# Mutating a helical minibinder against a Pseudomonas HEAT repeat protein

The starting design is a three-helix minibinder of 76 residues, laid across a HEAT repeat domain-containing protein from Pseudomonas.

Target sequence: MSLLYQDPSMNHDKASTLLAEGKETDVIAALISIGLNETDGAWAQNTCLHYLNSENENVASAAITALGHVARRHGQLEIEKVLAAFERAKARFPSLEPVISDTLEDIELFT

Starting binder sequence: SDEERELMEKFLEEYAEKYLKKSKKERKELFDELWEEILEEIKKRLENVKDPKKIESIADTFFVSVKQEIRARARQ

Modelled complex:
Amino acid sequence: MSLLYQDPSMNHDKASTLLAEGKETDVIAALISIGLNETDGAWAQNTCLHYLNSENENVASAAITALGHVARRHGQLEIEKVLAAFERAKARFPSLEPVISDTLEDIELFT
Amino acid sequence: SDEERELMEKFLEEYAEKYLKKSKKERKELFDELWEEILEEIKKRLENVKDPKKIESIADTFFVSVKQEIRARARQ
């Protein structure tokens, strides 16, 4: 199935339900939708920061990616807070360095 | 899919080398241009989709994929 024909968006209630259920694939999908579609930027940021603390590297990676989406769509983040969280995530999961680097460029470009 | 691959190649041919040559400030302008072109192309290919939010969501996902590939090529 082509990416051109898939719609990753979900409403706030659906995203919240998937996060609460906690299944890895559902949490990842919810985080990406939160970054792309949520209208409350502060809530979106803080939700992504919470999941950046996950012991699941794939969930943490999705949270990082979603913060880049929040930066692009909302034009602002609590930059120092996000940078500190990225440093902690990189220390825990060094393999996240490329996604952190890409996301930092988005933050620099769009905030 | 073949359609997705062709579209990805189109944007990479136009934008990947420009990205390498641009300063960080210029890269913002480049990505803004890329976004608009992706959005226009998605609208054209999905003319039967009437919900503009769905069009934007699909375009956002494709834009993320193109940026990721551009950045991956820049790291080589």
């Amino acid at each position: 199935m082509s990416l051109l024909y898939q719609d990753p968006s979900m409403n706030h209630d659906k995203a919240s339900t998937l996060l609460a259920e906690g299944k890895e694939t559902d949490v990842i999908a919810a985080l990406i939708s939160i970054g792309l579609n949520e209208t409350d930027g502060a809530w979106a940021q803080n939700t992504c920061l919470h999941y950046l603390n996950s012991e699941n590297e794939n969930v943490a990676s999705a949270a990082i990616t979603a913060l880049g989406h929040v930066a692009r769509r909302h034009g602002q983040l609590e930059i120092e807070k996000v940078l500190a969280a990225f440093e902690r995530a990189k220390a825990r999961f060094p393999s996240l360095e490329p996604v952190i680097s890409d996301t930092l460029e988005d933050i620099e470009l769009f905030t | 899919s073949d359609e997705e691959r062709e579209l990805m190649e189109k944007f990479l041919e136009e934008y990947a080398e420009k990205y390498l040559k641009k300063s960080k400030k210029e890269r913002k302008e480049l990505f803004d241009e890329l976004w608009e072109e992706i959005l226009e192309e998605i609208k054209k290919r999905l003319e039967n989709v009437k919900d503009p939010k769905k069009i934007e969501s699909i375009a956002d996902t494709f834009f993320v994929s193109v940026k990721q590939e551009i950045r991956a090529r820049a790291r080589q």

At one end of the interface, binder Glu4, Leu7, Ile42, Leu46, Ile58 and Phe62 gather around the target's N-terminal loop, from Leu3 to Asp7. At the other, binder Arg27, Lys67, Arg71 and Arg75 face an acidic target helix carrying Asp102, Glu105 and Asp106. In between, binder Asp60 pairs with target Arg72.

All structures and outcomes here are computed, not measured: each effect comes from comparing predicted interfaces.

## Phe62→Ala

Phe62, on the binder's third helix, rests against target Leu4. When Phe62→Ala is introduced, predicted binding improves greatly, and this variant becomes the running best.

Alanine still touches target Leu4, while binder Glu4 gains a hydrogen bond to the backbone of target Tyr5 and binder Met8 reaches target Leu3. The ring probably crowded the loop, which can now settle against the first helix.

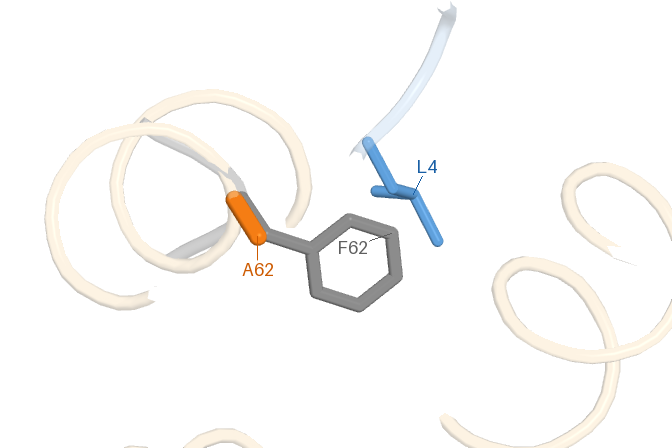
Phe62→Ala beside target Leu4, with the old side chain gray, the new one orange and the target blue. Throughout, dashed lines are the polar contacts of just the one model drawn; a bond that most other predictions lack is treated as absent in the text.

## Lys10→Arg + Leu12→Ala + Arg71→Tyr

Binder Lys10 and Leu12, on the first helix, make no steady target contact. Arg71, on the third, forms salt bridges with target Glu105 and Asp106. Against the running best, this variant is predicted to bind more weakly.

The pose shifts, and Tyr71 lies against target Val99 and hydrogen-bonds to Asp102. The lost salt bridges may matter, but the three mutations cannot be separated here.

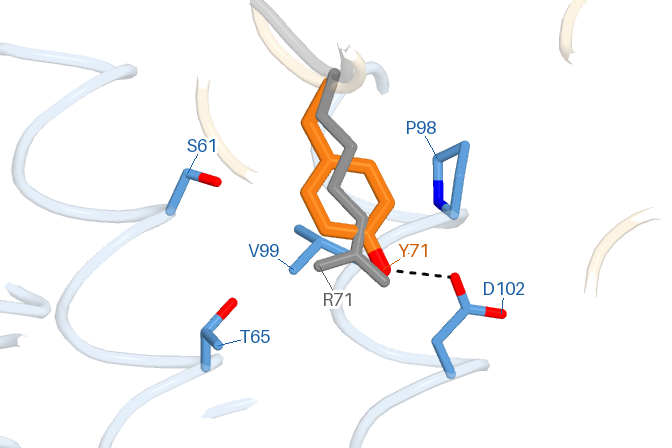
Arg71→Tyr near target Pro98, Val99 and Asp102, with the old binder laid onto the new pose.

## Glu4→Asp

In the running best, binder Glu4 hydrogen-bonds to target Ser2 and the backbone of Leu3, Leu4 and Tyr5. For this variant, the predicted affinity declines.

Aspartate keeps the bond to target Ser2 but loses those to the backbone. The charge is unchanged, so the likely problem is reach: the side chain is one methylene shorter.

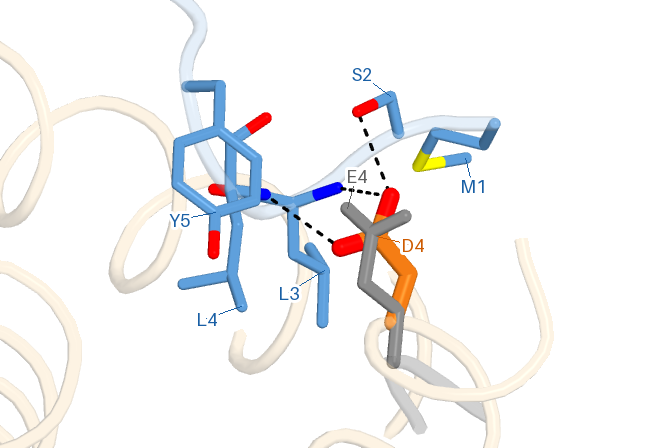
Glu4→Asp beside target residues Met1 to Tyr5.

## Leu7→Phe

Leu7, on the binder's first helix, sits against target Leu4. With phenylalanine there, modelled binding falls.

The ring still touches target Leu4, but binder Glu4 loses target Tyr5 and binder Met8 loses target Leu3. Those contacts arrived with Ala62, which suggests that the added bulk crowds the loop again.

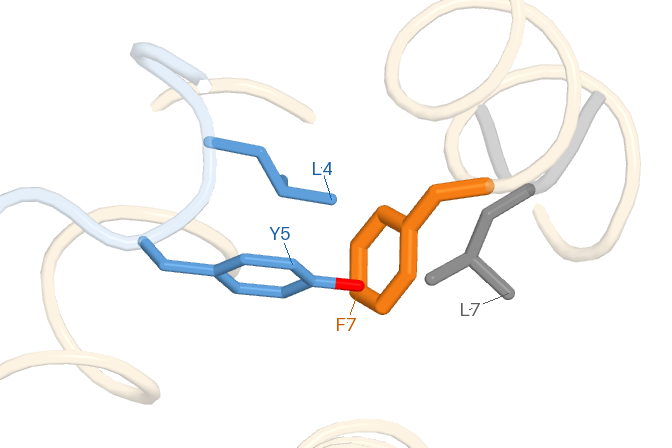
Leu7→Phe beside target Leu4 and Tyr5.

## Ile42→Met + Phe63→Glu + Arg71→Asn

Binder Ile42 touches target Tyr5, Phe63 lies against target Arg72, and Arg71 pairs with the acidic helix. This variant is predicted to bind far more weakly than the running best.

No reliable pose emerges. Both ends and the middle of the interface change at once, so no single mutation can take the blame.

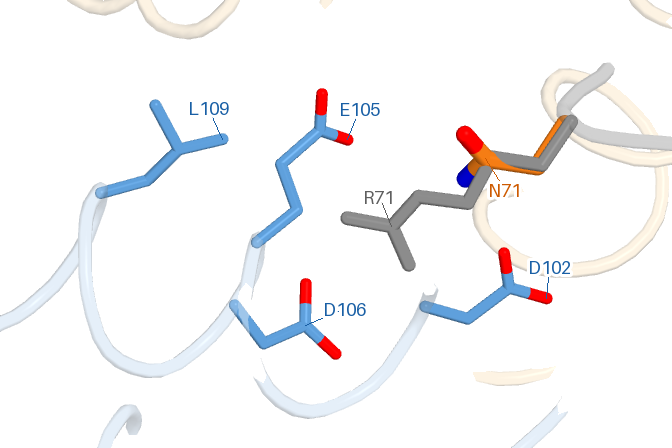
Arg71→Asn near target Asp102, Glu105 and Asp106, laid onto the earlier pose.

## Glu4→Gly + Lys28→Glu + Ile42→Met

Binder Glu4 holds the target loop's backbone, while on the second helix Lys28 touches target Leu109 and Ile42 touches target Tyr5. The computed affinity drops sharply.

The binder adopts a different pose, with Glu28 against target Leu109 and Phe110 and neither Gly4 nor Met42 in steady contact. Losing the hold on the loop is a plausible cause, though it is not isolated.

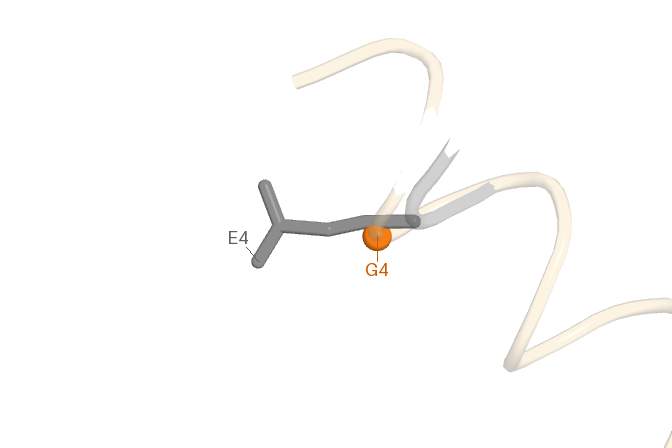
Glu4→Gly, with the old binder laid onto the new pose.

## Arg71→Tyr

Binder Arg71, which bridges to target Glu105 and Asp106, now changes alone. When tyrosine is introduced into the running best, predicted binding declines.

Again the pose shifts, with Tyr71 touching target Val99 and hydrogen-bonding to Asp102. Far away, binder Glu3 and Glu4 lose contacts with the target loop. In this background, the ring apparently cannot make up for the salt bridges.

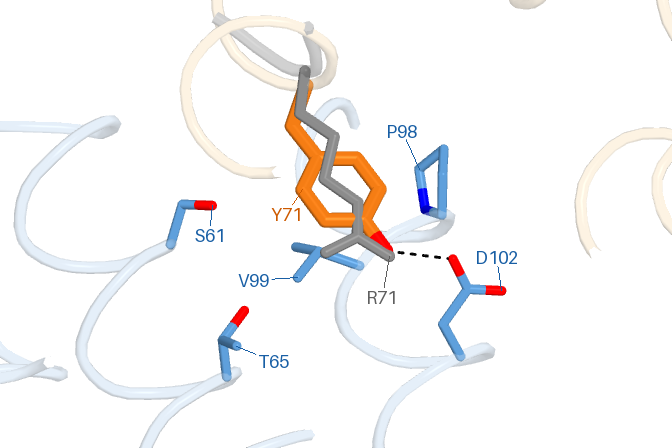
Arg71→Tyr near target Pro98, Val99 and Asp102, with the old binder laid onto the new pose.

## Tyr19→Arg

Tyr19, on the binder's first helix, leans on target Glu105 and hydrogen-bonds to it. The variant is expected to bind much more weakly than the running best.

Despite its complementary charge, Arg19 finds no steady partner, and contacts with the target loop also loosen. The rigid ring probably positions its hydroxyl in a way that a flexible arginine cannot copy.

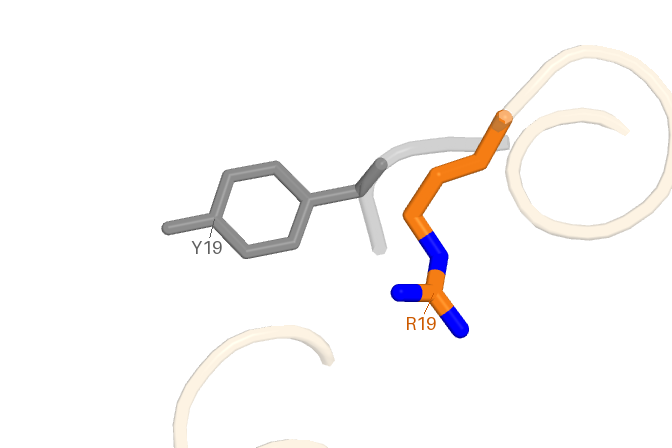
Tyr19→Arg, with the old binder laid onto the new pose.

## Asp60→His

Asp60, on the binder's third helix, forms a salt bridge with target Arg72. For this variant, the modelled affinity declines steeply.

Histidine touches target Leu36 instead, and binder Glu4 and Met8 lose target Leu3. A largely neutral ring seems a poor replacement for the charge pair in the middle of the interface.

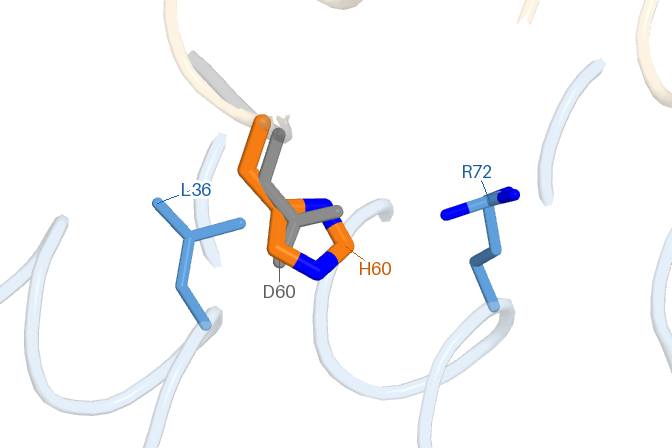
Asp60→His beside target Leu36 and Arg72.

## Lys28→Leu + Ser65→Trp + Val66→Phe

Binder Lys28 touches target Leu109. On the third helix, Ser65 grazes target Leu3 and Leu4, and Val66 just brushes the latter. With these mutations, predicted binding falls a long way.

The complex cannot be placed with confidence. The large rings may take up room that the loop needs, although Leu28 could contribute too.

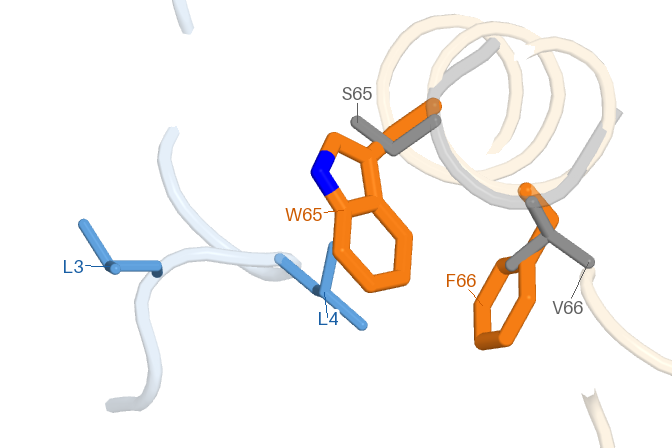
Ser65→Trp + Val66→Phe beside target Leu3 and Leu4.

## Leu46→Ala

Leu46, in the loop after the binder's second helix, rests on target Tyr5. Compared with the running best, the variant is predicted to bind far more weakly.

This one truncation leaves no dependable pose. Leucine probably supplies a hydrophobic seat for the target's ring, and may also help hold the binder's helices together.

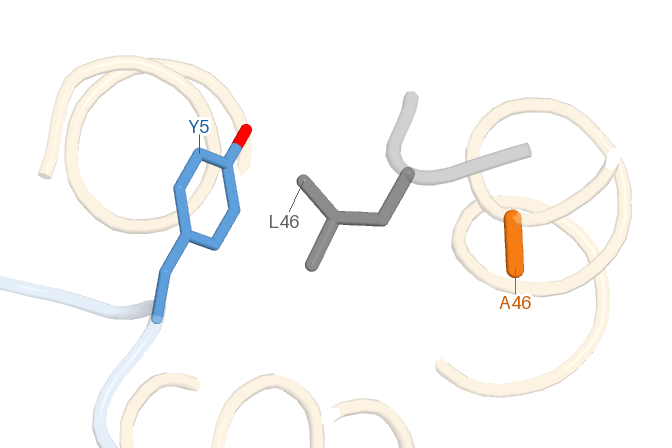
Leu46→Ala beside target Tyr5, laid onto the earlier pose.

## Tyr19→Phe + Lys28→Asn + Ile58→Leu

Binder Tyr19 hydrogen-bonds to target Glu105, Lys28 touches target Leu109, and Ile58 lies against target Tyr5 and Asp7. The expected affinity drops markedly.

The pose is too uncertain to read contacts from. Phenylalanine lacks the hydroxyl and leucine branches differently from isoleucine, but which change matters is unresolved.

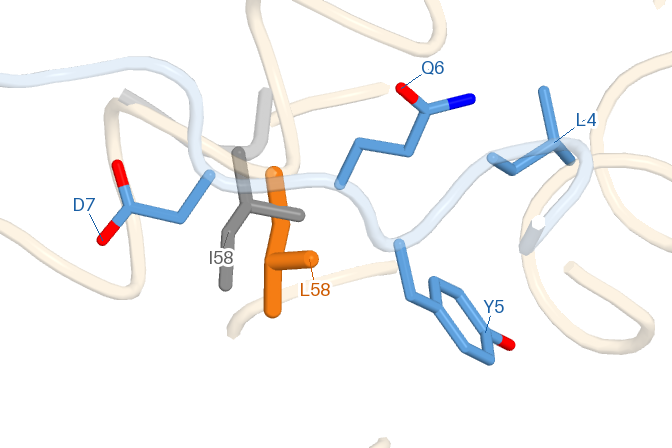
Ile58→Leu beside target residues Leu4 to Asp7, laid onto the earlier pose.

## Glu4→Phe + Ile42→Val + Leu46→Lys

Binder Glu4, Ile42 and Leu46 all contact target Tyr5. When these mutations enter the running best, computed binding declines sharply.

Phe4 touches target Tyr5 but cannot make glutamate's hydrogen bonds, and Val42 and Lys46 have no steady contact. Together they appear to dismantle the loop's binding site.

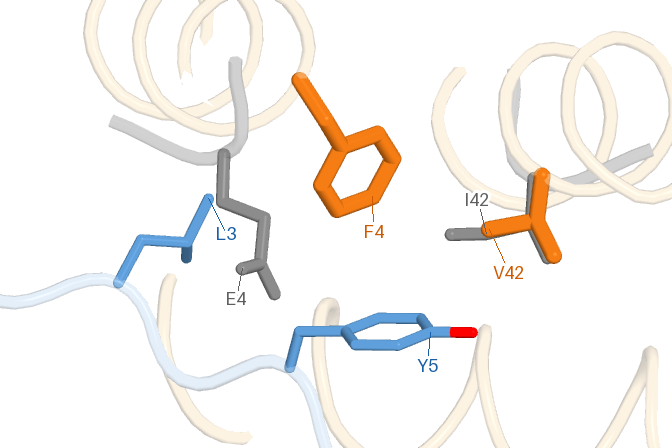
Glu4→Phe + Ile42→Val near target Leu3 and Tyr5, with the old binder laid onto the new pose.

## Arg5→Lys + Leu7→Lys + Lys54→Glu

Binder Arg5 skims target Leu3, Leu7 sits on target Leu4, and Lys54 forms a salt bridge with target Asp7. The variant is predicted to bind much more weakly than the running best.

None of the new residues holds a steady contact. Putting a charge beside the target's leucine and an acid opposite its aspartate could each be costly.

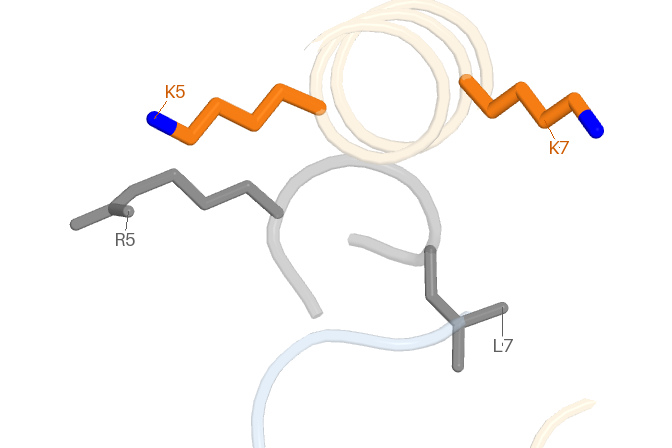
Leu7→Lys + Arg5→Lys, with the old binder laid onto the new pose.

## Glu4→Leu

Binder Glu4, hydrogen-bonded along the target loop, gives way to a nonpolar residue of similar size. The modelled affinity falls steeply.

Leu4 of the binder makes no steady contact, and its neighbours Glu3 and Leu7 lose their hold on the loop. Although that loop has hydrophobic side chains, this position seems to serve its backbone, which calls for a hydrogen-bond acceptor.

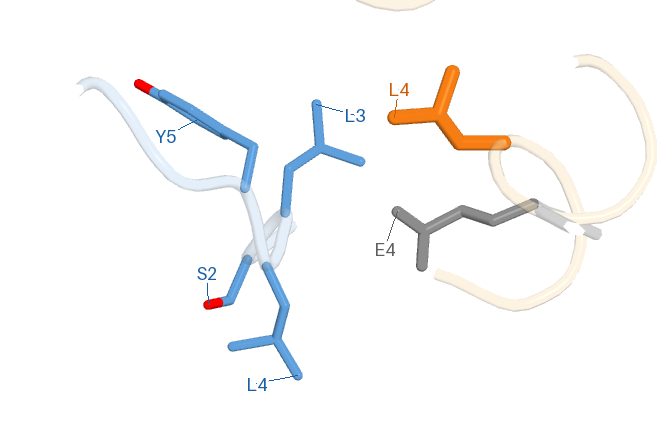
Glu4→Leu beside target residues Ser2 to Tyr5.

## Arg27→Gln + Lys28→Glu + Arg71→Ser

Binder Arg27 and Arg71 both pair with target Glu105, and Lys28 touches target Leu109. With this set in the running best, predicted binding declines greatly.

No trustworthy pose results. Removing so much positive charge, and adding an acid, probably spoils the match with the acidic helix.

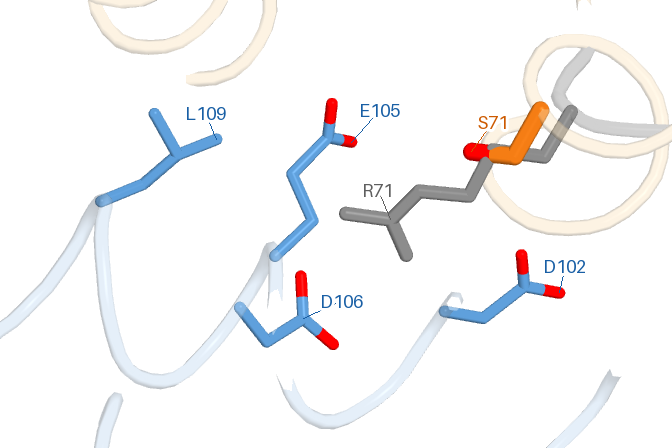
Arg71→Ser near target Asp102, Glu105 and Asp106, laid onto the earlier pose.

## Ser57→Arg + Gln68→Lys + Arg71→Tyr

On the binder's third helix, Ser57 hydrogen-bonds to target Asp7, Gln68 has no steady partner, and Arg71 bridges to target Glu105 and Asp106. This variant is predicted to bind more tightly, and it becomes the running best.

Arg57 forms a salt bridge with target Asp7 and a hydrogen bond to Ser9, while Lys68 makes no steady contact. Tyr71 now lies along target Asp102, Glu105 and Asp106, hydrogen-bonding to the last. Since Arg71→Tyr alone lowers predicted binding, the gain depends on its companions. Arg57 may anchor the pose and Lys68 may restore positive charge, but neither is tested alone.

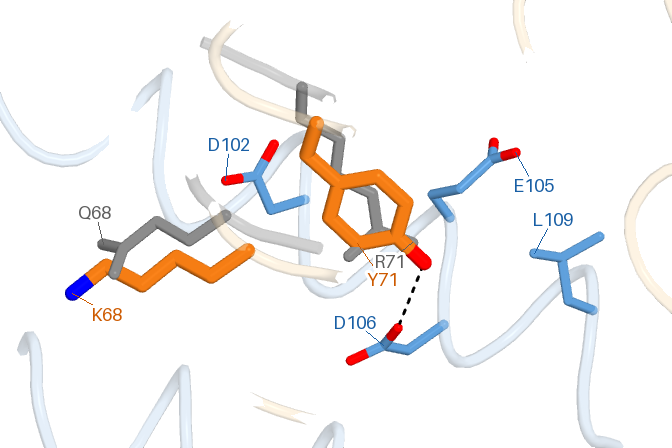
Arg71→Tyr + Gln68→Lys near target Asp102, Glu105, Asp106 and Leu109.

## The overall best design

The best design carries Phe62→Ala + Ser57→Arg + Gln68→Lys + Arg71→Tyr. Its interface is confidently modelled, and it is predicted to bind far more tightly than the start.

Final binder sequence: SDEERELMEKFLEEYAEKYLKKSKKERKELFDELWEEILEEIKKRLENVKDPKKIERIADTAFVSVKKEIYARARQ

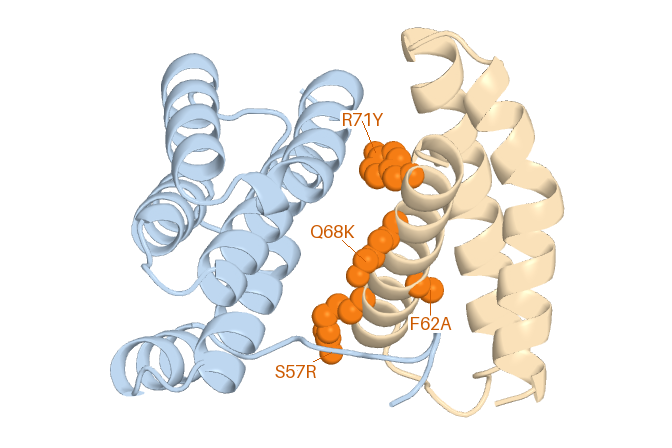
The final complex, with the target pale blue, the binder pale orange and the mutated side chains as orange spheres.

## What this target wants

At the target's N-terminal loop, the predictions favor a snug but uncrowded site. Binder position 4 does best as glutamate, which reaches the loop's backbone. A small Ala62 and a moderate Leu7 suit target Leu4, while Leu46, alongside Ile42 and Ile58, seats target Tyr5. In the best design, binder Lys54 and Arg57 meet target Asp7.

Elsewhere they favor binder Asp60 opposite target Arg72, binder Tyr19 on target Glu105, and basic residues at binder positions 24, 27, 67 and 75 along the acidic helix. Position 71 depends on context, with tyrosine favored only in the company of Arg57 and Lys68.

The predictions argue against aromatic bulk around target Leu4, shortening binder Glu4 or removing its carboxylate, trimming binder Leu46, giving up the salt bridge to target Arg72, and stripping positive charge wholesale from the face that meets the acidic helix.